An exposed phenylalanine, set on a helix among small aliphatic and polar side chains, marks this site on the large ribosomal subunit protein uL22. None of the nanobodies described here has been made or assayed; all structures and binding effects are predictions.

Target sequence: MIQKNKNFATAKAKSIRVSPRKLNLVASFIRNMKVSEALVQLTFSPKRIAKIVKDCLQSAIANAENNLGLDIDRLIITKATVGKSVVMKRIMPRAKGRATRINKFFSNLYITVTEKEDN

Starting nanobody: EVQLVESGGGLVQPGGSLTLSCAASGSDFSRLPLAWYRQAPGKKRELVAGILSSGVTGYMDSVKGRFTISRDNAKNSVYLQMNSLRAEDTAVYYCTATEYFPELGERDVYWGQGTLVTVSS

Here is the predicted structure of the unmutated complex.
């Protein structure tokens, strides 16, 4: 096995069509959970973006298992952070000559999973 | 289409145990994520335990080590073993099955009628 002596893996999801505040509610909810618990919580979450967060978490888990050989049963989400990406500002014509500004928020998600120490 | 019927609720003393059962009818129960929720009077409904089709389980913090969720696909059933019950566990418990439509980004949740668990001296 040619492995770095690291016990964590990361994944990111870019350009997620959701505001950073809404995304961070889900990201903060799973922070410091075991990955098995987070997968269950995201699966049953009523929030539409929970699937995107789940997919990103699964990528981090795959990186930990496939690239570093870490034990999935011992992984904890040690970092789940959200960054603001792009805000697209649009003008939408309305009836009677009015126009409305529309903001389209995009966000980035960063997840780190860390293998916990043996007890 | 999917119908869920809970049973096993009742009155129990603190420290006691109960096993909740949920029988499902309908099509592909074995492929659906299953969960138990509970709702205490005047409180919001909360996820208690979930079990994915892969067998992965998860629990809310207050029930870890006391509750165990399991499924029996041959009997189309999901179970919640509740041990070391506390007064705070008093609630109506609901069985659910979740069907995801990933292409549409939609989901359907099927709910049972609920079974009352009362933990009281």
């Amino acid at each position: 096995m040619i492995q770095k002596n690291k016990n964590f893996a990361t994944a990111k999801a870019k350009s997620i069509r959701v505001s950073p505040r809404k995304l961070n509610l889900v990201a903060s909810f799973i922070r410091n959970m075991k990955v098995s618990e987070a997968l269950v919580q995201l699966t049953f979450s009523p929030k539409r973006i929970a699937k995107i967060v789940k997919d990103c978490l699964q990528s981090a888990i795959a990186n930990a298992e496939n690239n570093l050989g870490l034990d999935i049963d011992r992984l904890i989400i040690t970092k789940a952070t959200v960054g603001k990406s792009v805000v697209m500002k649009r003008i939408m014509p309305r009836a009677k000559g009015r126009a409305t500004r529309i903001n389209k928020f995009f966000s980035n998600l960063y997840i780190t999973v860390t293998e916990k120490e043996d007890n | 289409e999917v119908q869920l019927v809970e049973s096993g609720g009742g009155l129990v003393q603190p420290g006691g145990s109960l096993t909740l059962s949920c029988a499902a009818s309908g099509s592909d129960f074995s492929r659906l994520p299953l969960a138990w929720y509970r709702q205490a009077p005047g409180k919001k409904r909360e996820l208690v335990a979930g079990i994915l089709s892969s067998g992965v389980t998860g629990y809310m913090d207050s029930v870890k080590g006391r509750f165990t969720i399991s499924r029996d696909n041959a009997k189309n059933s999901v179970y919640l073993q509740m041990n070391s019950l506390r007064a705070e566990d008093t609630a109506v418990y609901y069985c659910t099955a979740t069907e995801y439509f990933p292409e549409l980004g939609e989901r359907d949740v099927y709910w049972g009628q609920g079974t009352l668990v009362t933990v009281s001296s």

Numbering is sequential along each chain and follows no antibody scheme. Initially, binder residues P33, A35, L47 and L52 surround that phenylalanine, target F44. Binder Y100 and R107 hydrogen-bond to the target backbone at T43 and S45, respectively.

The first candidate carries L52V, shortening a CDR2 leucine that rests against target V40, T43 and F44. The predicted verdict is detrimental. No reliable binding pose emerges, possibly because valine cannot reach across this patch.

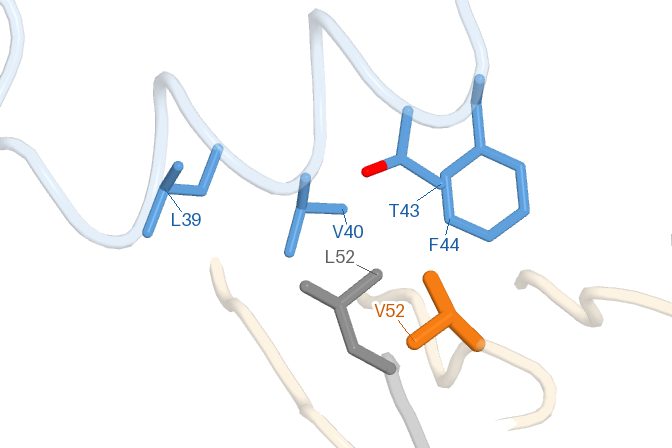
L52V beside target L39, V40, T43 and F44, with the old side chain gray, the new one orange and target residues blue. Throughout, dashed lines are the polar contacts of just the one model drawn; the text follows the consensus of the predictions, so the two can differ.

L52N puts an amide in place of the same leucine and its contacts with target V40, T43 and F44. When modeled, the complex is destabilized. Its geometry is uncertain, but a polar group probably suits this largely nonpolar surface poorly.

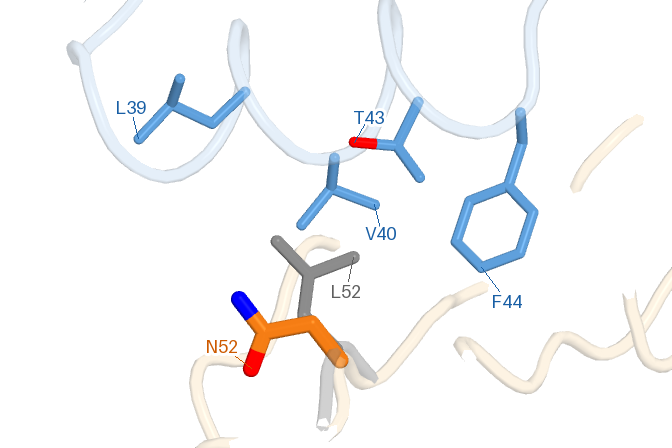
L52N laid onto the earlier pose, with target L39, V40, T43 and F44.

G50S adds a small side chain to a CDR2 glycine that grazes target V40 and F44. The mutation is predicted to reduce affinity. The binder cannot be placed with confidence, which suggests that even serine may crowd this spot.

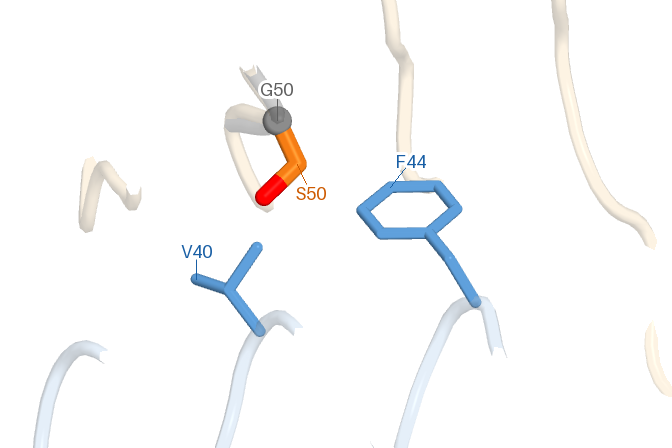
G50S laid onto the earlier pose, with target V40 and F44.

G58L replaces another CDR2 glycine, this one in slight contact with target E37 and V40. The computed effect is unfavorable. No dependable pose results, and leucine may be too large to fit against the helix.

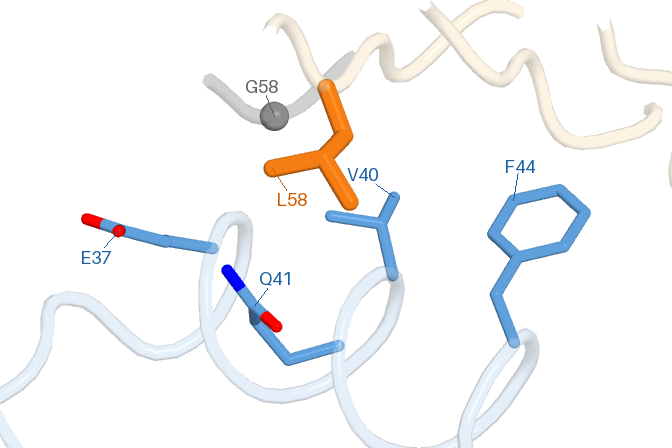
G58L with target E37, V40, Q41 and F44.

G50F introduces an aromatic ring where glycine skims target V40 and F44. The modeled complex is less stable than that of the current lead. Its arrangement is unresolved; the ring plausibly lacks the room to stack with target F44.

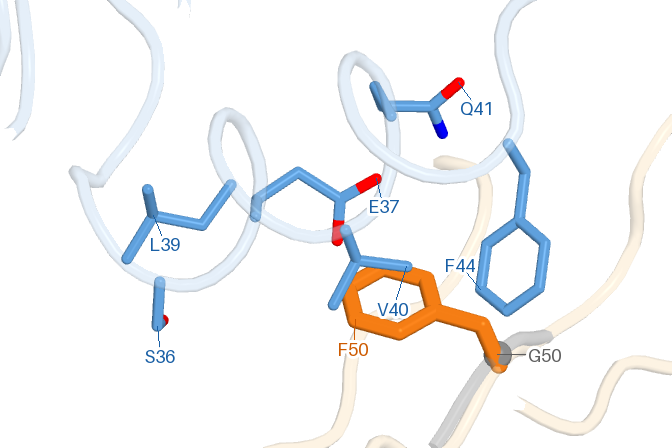
G50F superimposed on the earlier pose, near target E37, V40, Q41 and F44.

R107K exchanges basic residues in CDR3, where arginine hydrogen-bonds to the backbone of target S45. The prediction is affinity-neutral, and arginine is retained. Lysine makes the same bond, so either long, positive donor appears adequate.

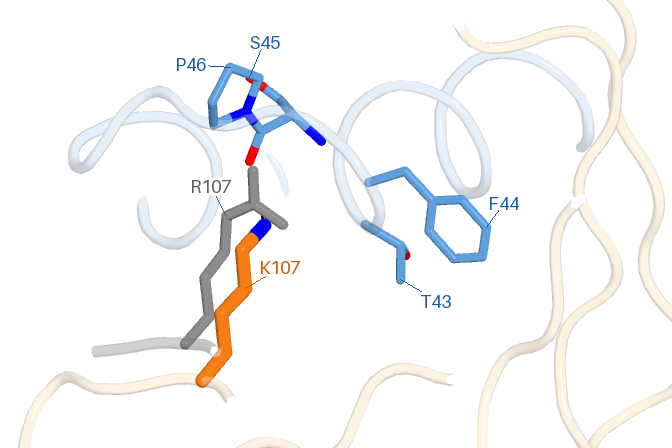
R107K with target T43, F44, S45 and P46.

The next candidate combines I51V and G58Q in CDR2, where the isoleucine lightly touches target F44 and the glycine brushes target E37 and V40. The pair is computed to be detrimental. No clear pose is obtained. Crowding by glutamine would agree with the G58L result, but the two mutations cannot be judged separately.

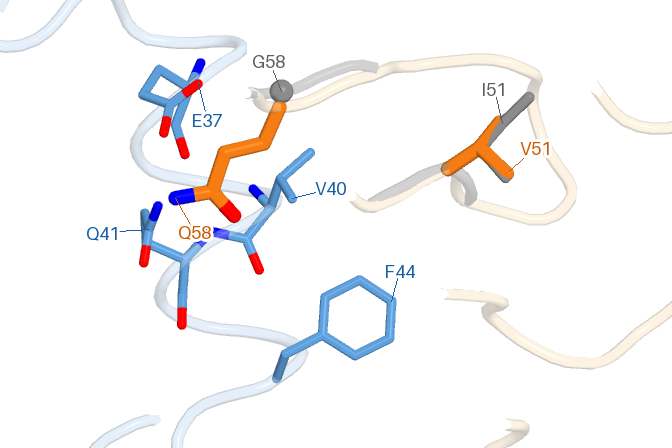
G58Q and I51V laid onto the earlier pose, with target E37, V40, Q41 and F44.

G50Q places a flexible polar chain at the glycine bordering target V40 and F44. In the model, this destabilizes the complex. The pose is again uncertain. Since small, aromatic and flexible replacements all fare poorly, lack of space is the likeliest explanation.

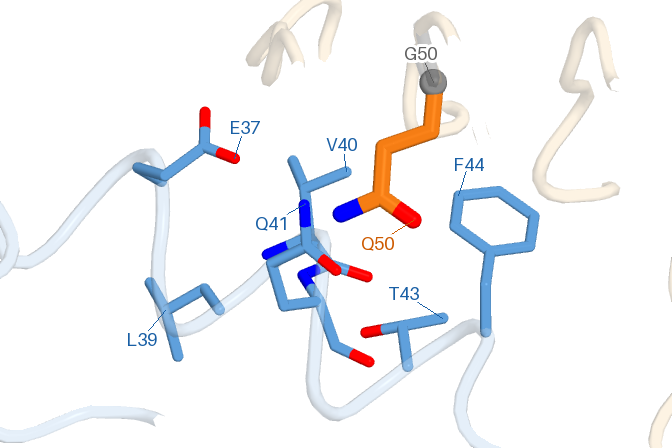
G50Q superimposed on the earlier pose, near target V40, Q41, T43 and F44.

G58R brings a positive charge to the glycine next to target E37 and V40. Predicted affinity falls. There is no settled pose to support a salt bridge with target E37, and arginine's bulk probably outweighs any attraction.

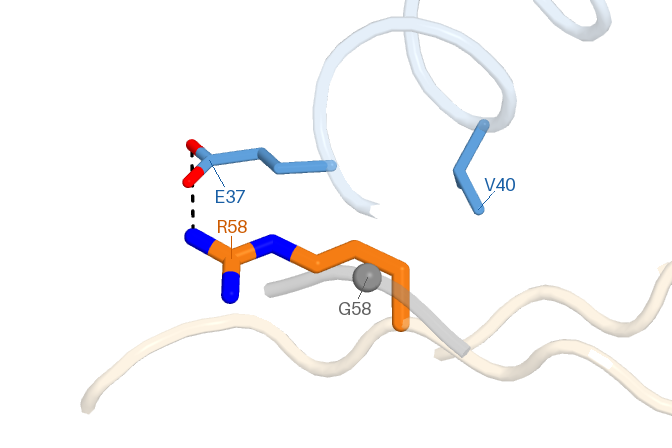
G58R with target E37 and V40.

T98V swaps a hydroxyl for a methyl group on a CDR3 residue that only just reaches target F44. The predicted verdict is beneficial, and this candidate becomes the current lead. V98 packs against the ring, and binder R107 gains a hydrogen bond to the F44 backbone, although binder L52 loses its packing on F44. A nonpolar side chain of similar shape likely suits the aromatic surface better.

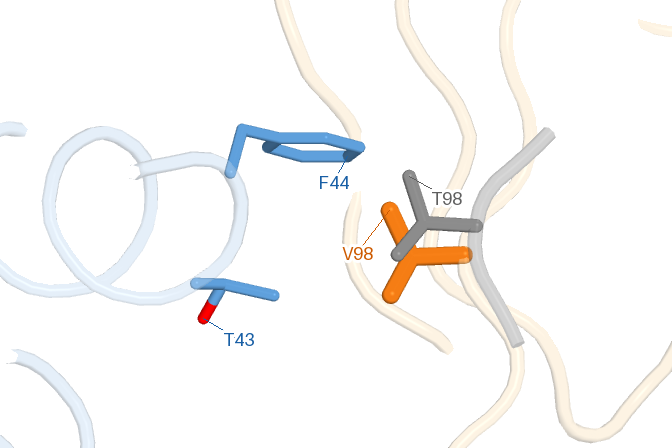
T98V with target T43 and F44.

P33D puts an acid in CDR1, replacing a proline that lies against target T43 and F44. When modeled, the complex is stabilized, so the mutation joins T98V in the current lead. D33 keeps only the T43 packing. Binder V56 now meets target L39 and binder T96 meets target F44, while the new R107 bond to F44 disappears. The gain may reflect this resettling or attraction to nearby target K54, though no salt bridge is seen.

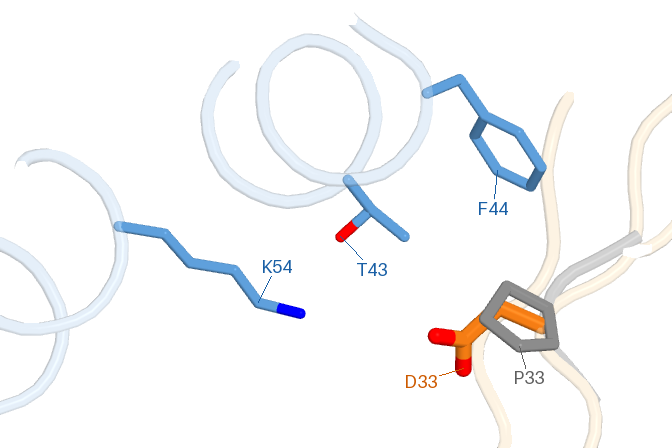
P33D with target T43, F44 and K54.

G58V sets a branched side chain where glycine now grazes target S36, E37 and V40. The mutation is predicted to reduce affinity sharply. No trustworthy pose remains; valine branches close to the backbone and probably cannot turn its bulk away from the helix.

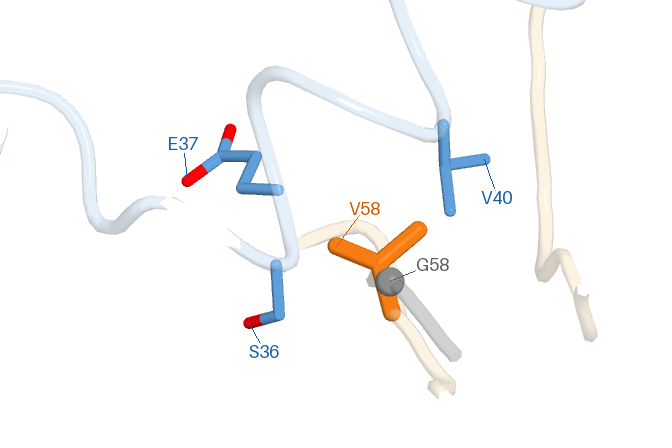
G58V with target S36, E37 and V40.

G58A and V109Q come together, altering the same glycine beside target S36, E37 and V40 and a CDR3 valine with no consistent target contact. The computed effect is favorable, and both enter the current lead. A58 nestles against target E37 and V40, while Q109 lightly touches target F44. A methyl group may fill a gap too small for larger side chains, but neither mutation is examined alone, so the credit cannot be assigned.

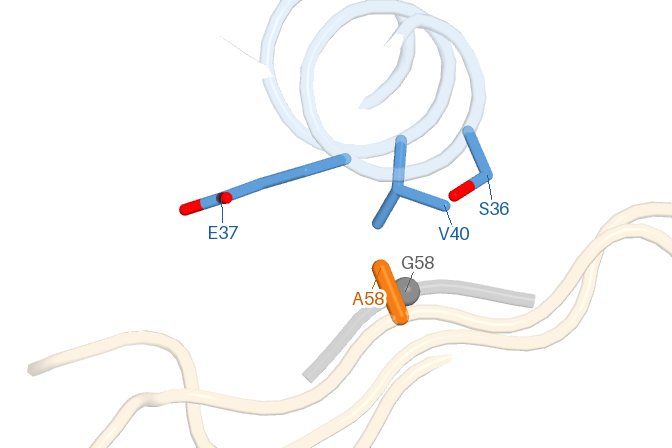
G58A with target S36, E37 and V40.

R107Y substitutes an aromatic residue for the arginine, which in the current lead hydrogen-bonds to the backbone of target T43 and S45. The modeled complex loses stability. Tyrosine leans on target K51 and makes neither bond, suggesting that this packing cannot replace a flexible donor to the backbone.

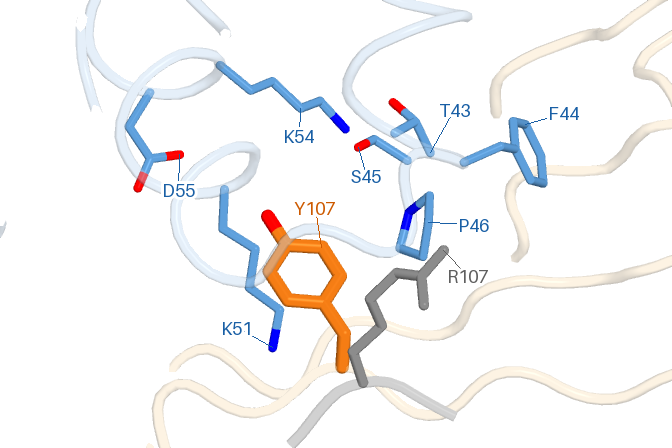
R107Y with target T43, F44, S45, P46, K51, K54 and D55.

T96F enlarges a CDR3 threonine already packed against target F44. Affinity is expected to drop. F96 still meets the ring, binder L52 regains its contact there, and binder K64 forms a salt bridge with target E37. These added contacts do not explain the loss.

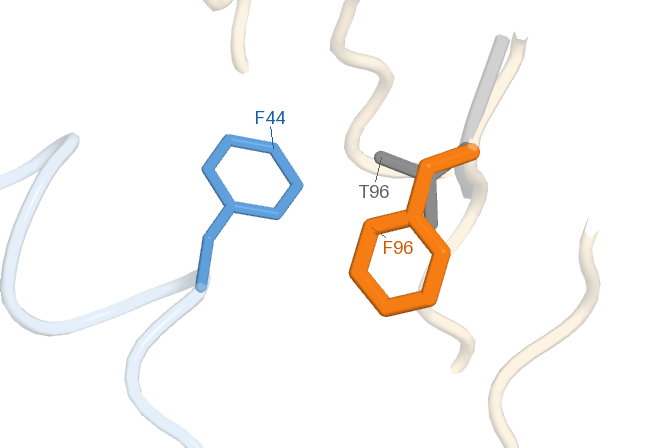
T96F with target F44.

T57M lengthens a CDR2 residue in marginal contact with target S36 and V40. The predicted effect is inconsequential, and threonine stays. Methionine makes the same faint contacts, probably because this side chain points away from the interface.

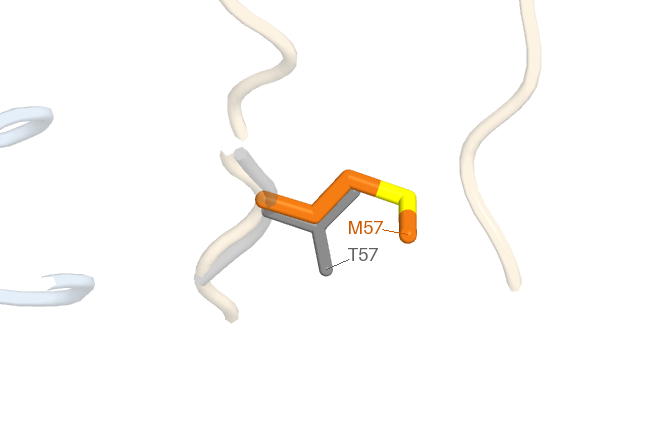
T57M, with no target residue close enough to be drawn.

The best design overall carries P33D, G58A, T98V and V109Q. It is predicted to bind far better than the starting nanobody, and its interface is modeled with confidence.

Final sequence: EVQLVESGGGLVQPGGSLTLSCAASGSDFSRLDLAWYRQAPGKKRELVAGILSSGVTAYMDSVKGRFTISRDNAKNSVYLQMNSLRAEDTAVYYCTAVEYFPELGERDQYWGQGTLVTVSS

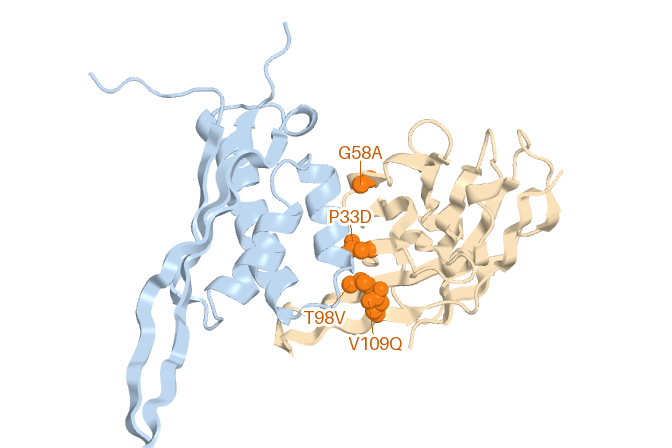
The final complex, with the target pale blue, the binder pale orange and side chains that differ from the start as orange spheres.

The predictions favor a binder that encloses target F44 with mostly compact side chains. In the final model these are binder A35, T96, V98 and D33, which again reaches the ring, together with framework Y37. Valine is preferred to threonine at binder position 98, and aspartate to proline at 33. Along the helix, leucine at position 52 covers target L39, V40 and T43, while binder L47 and V56 rest on target Q41 and S36, respectively. Binder Y100 lies against target K51, and position 107 is best served by a long, positive hydrogen-bond donor that reaches the target backbone.

Where CDR2 approaches target V40, the models favor very little bulk: glycine at binder position 50 and, at least alongside Q109, alanine at 58. They disfavor anything larger that was tried at those two positions, a shorter or polar residue at 52, phenylalanine at 96 and tyrosine at 107.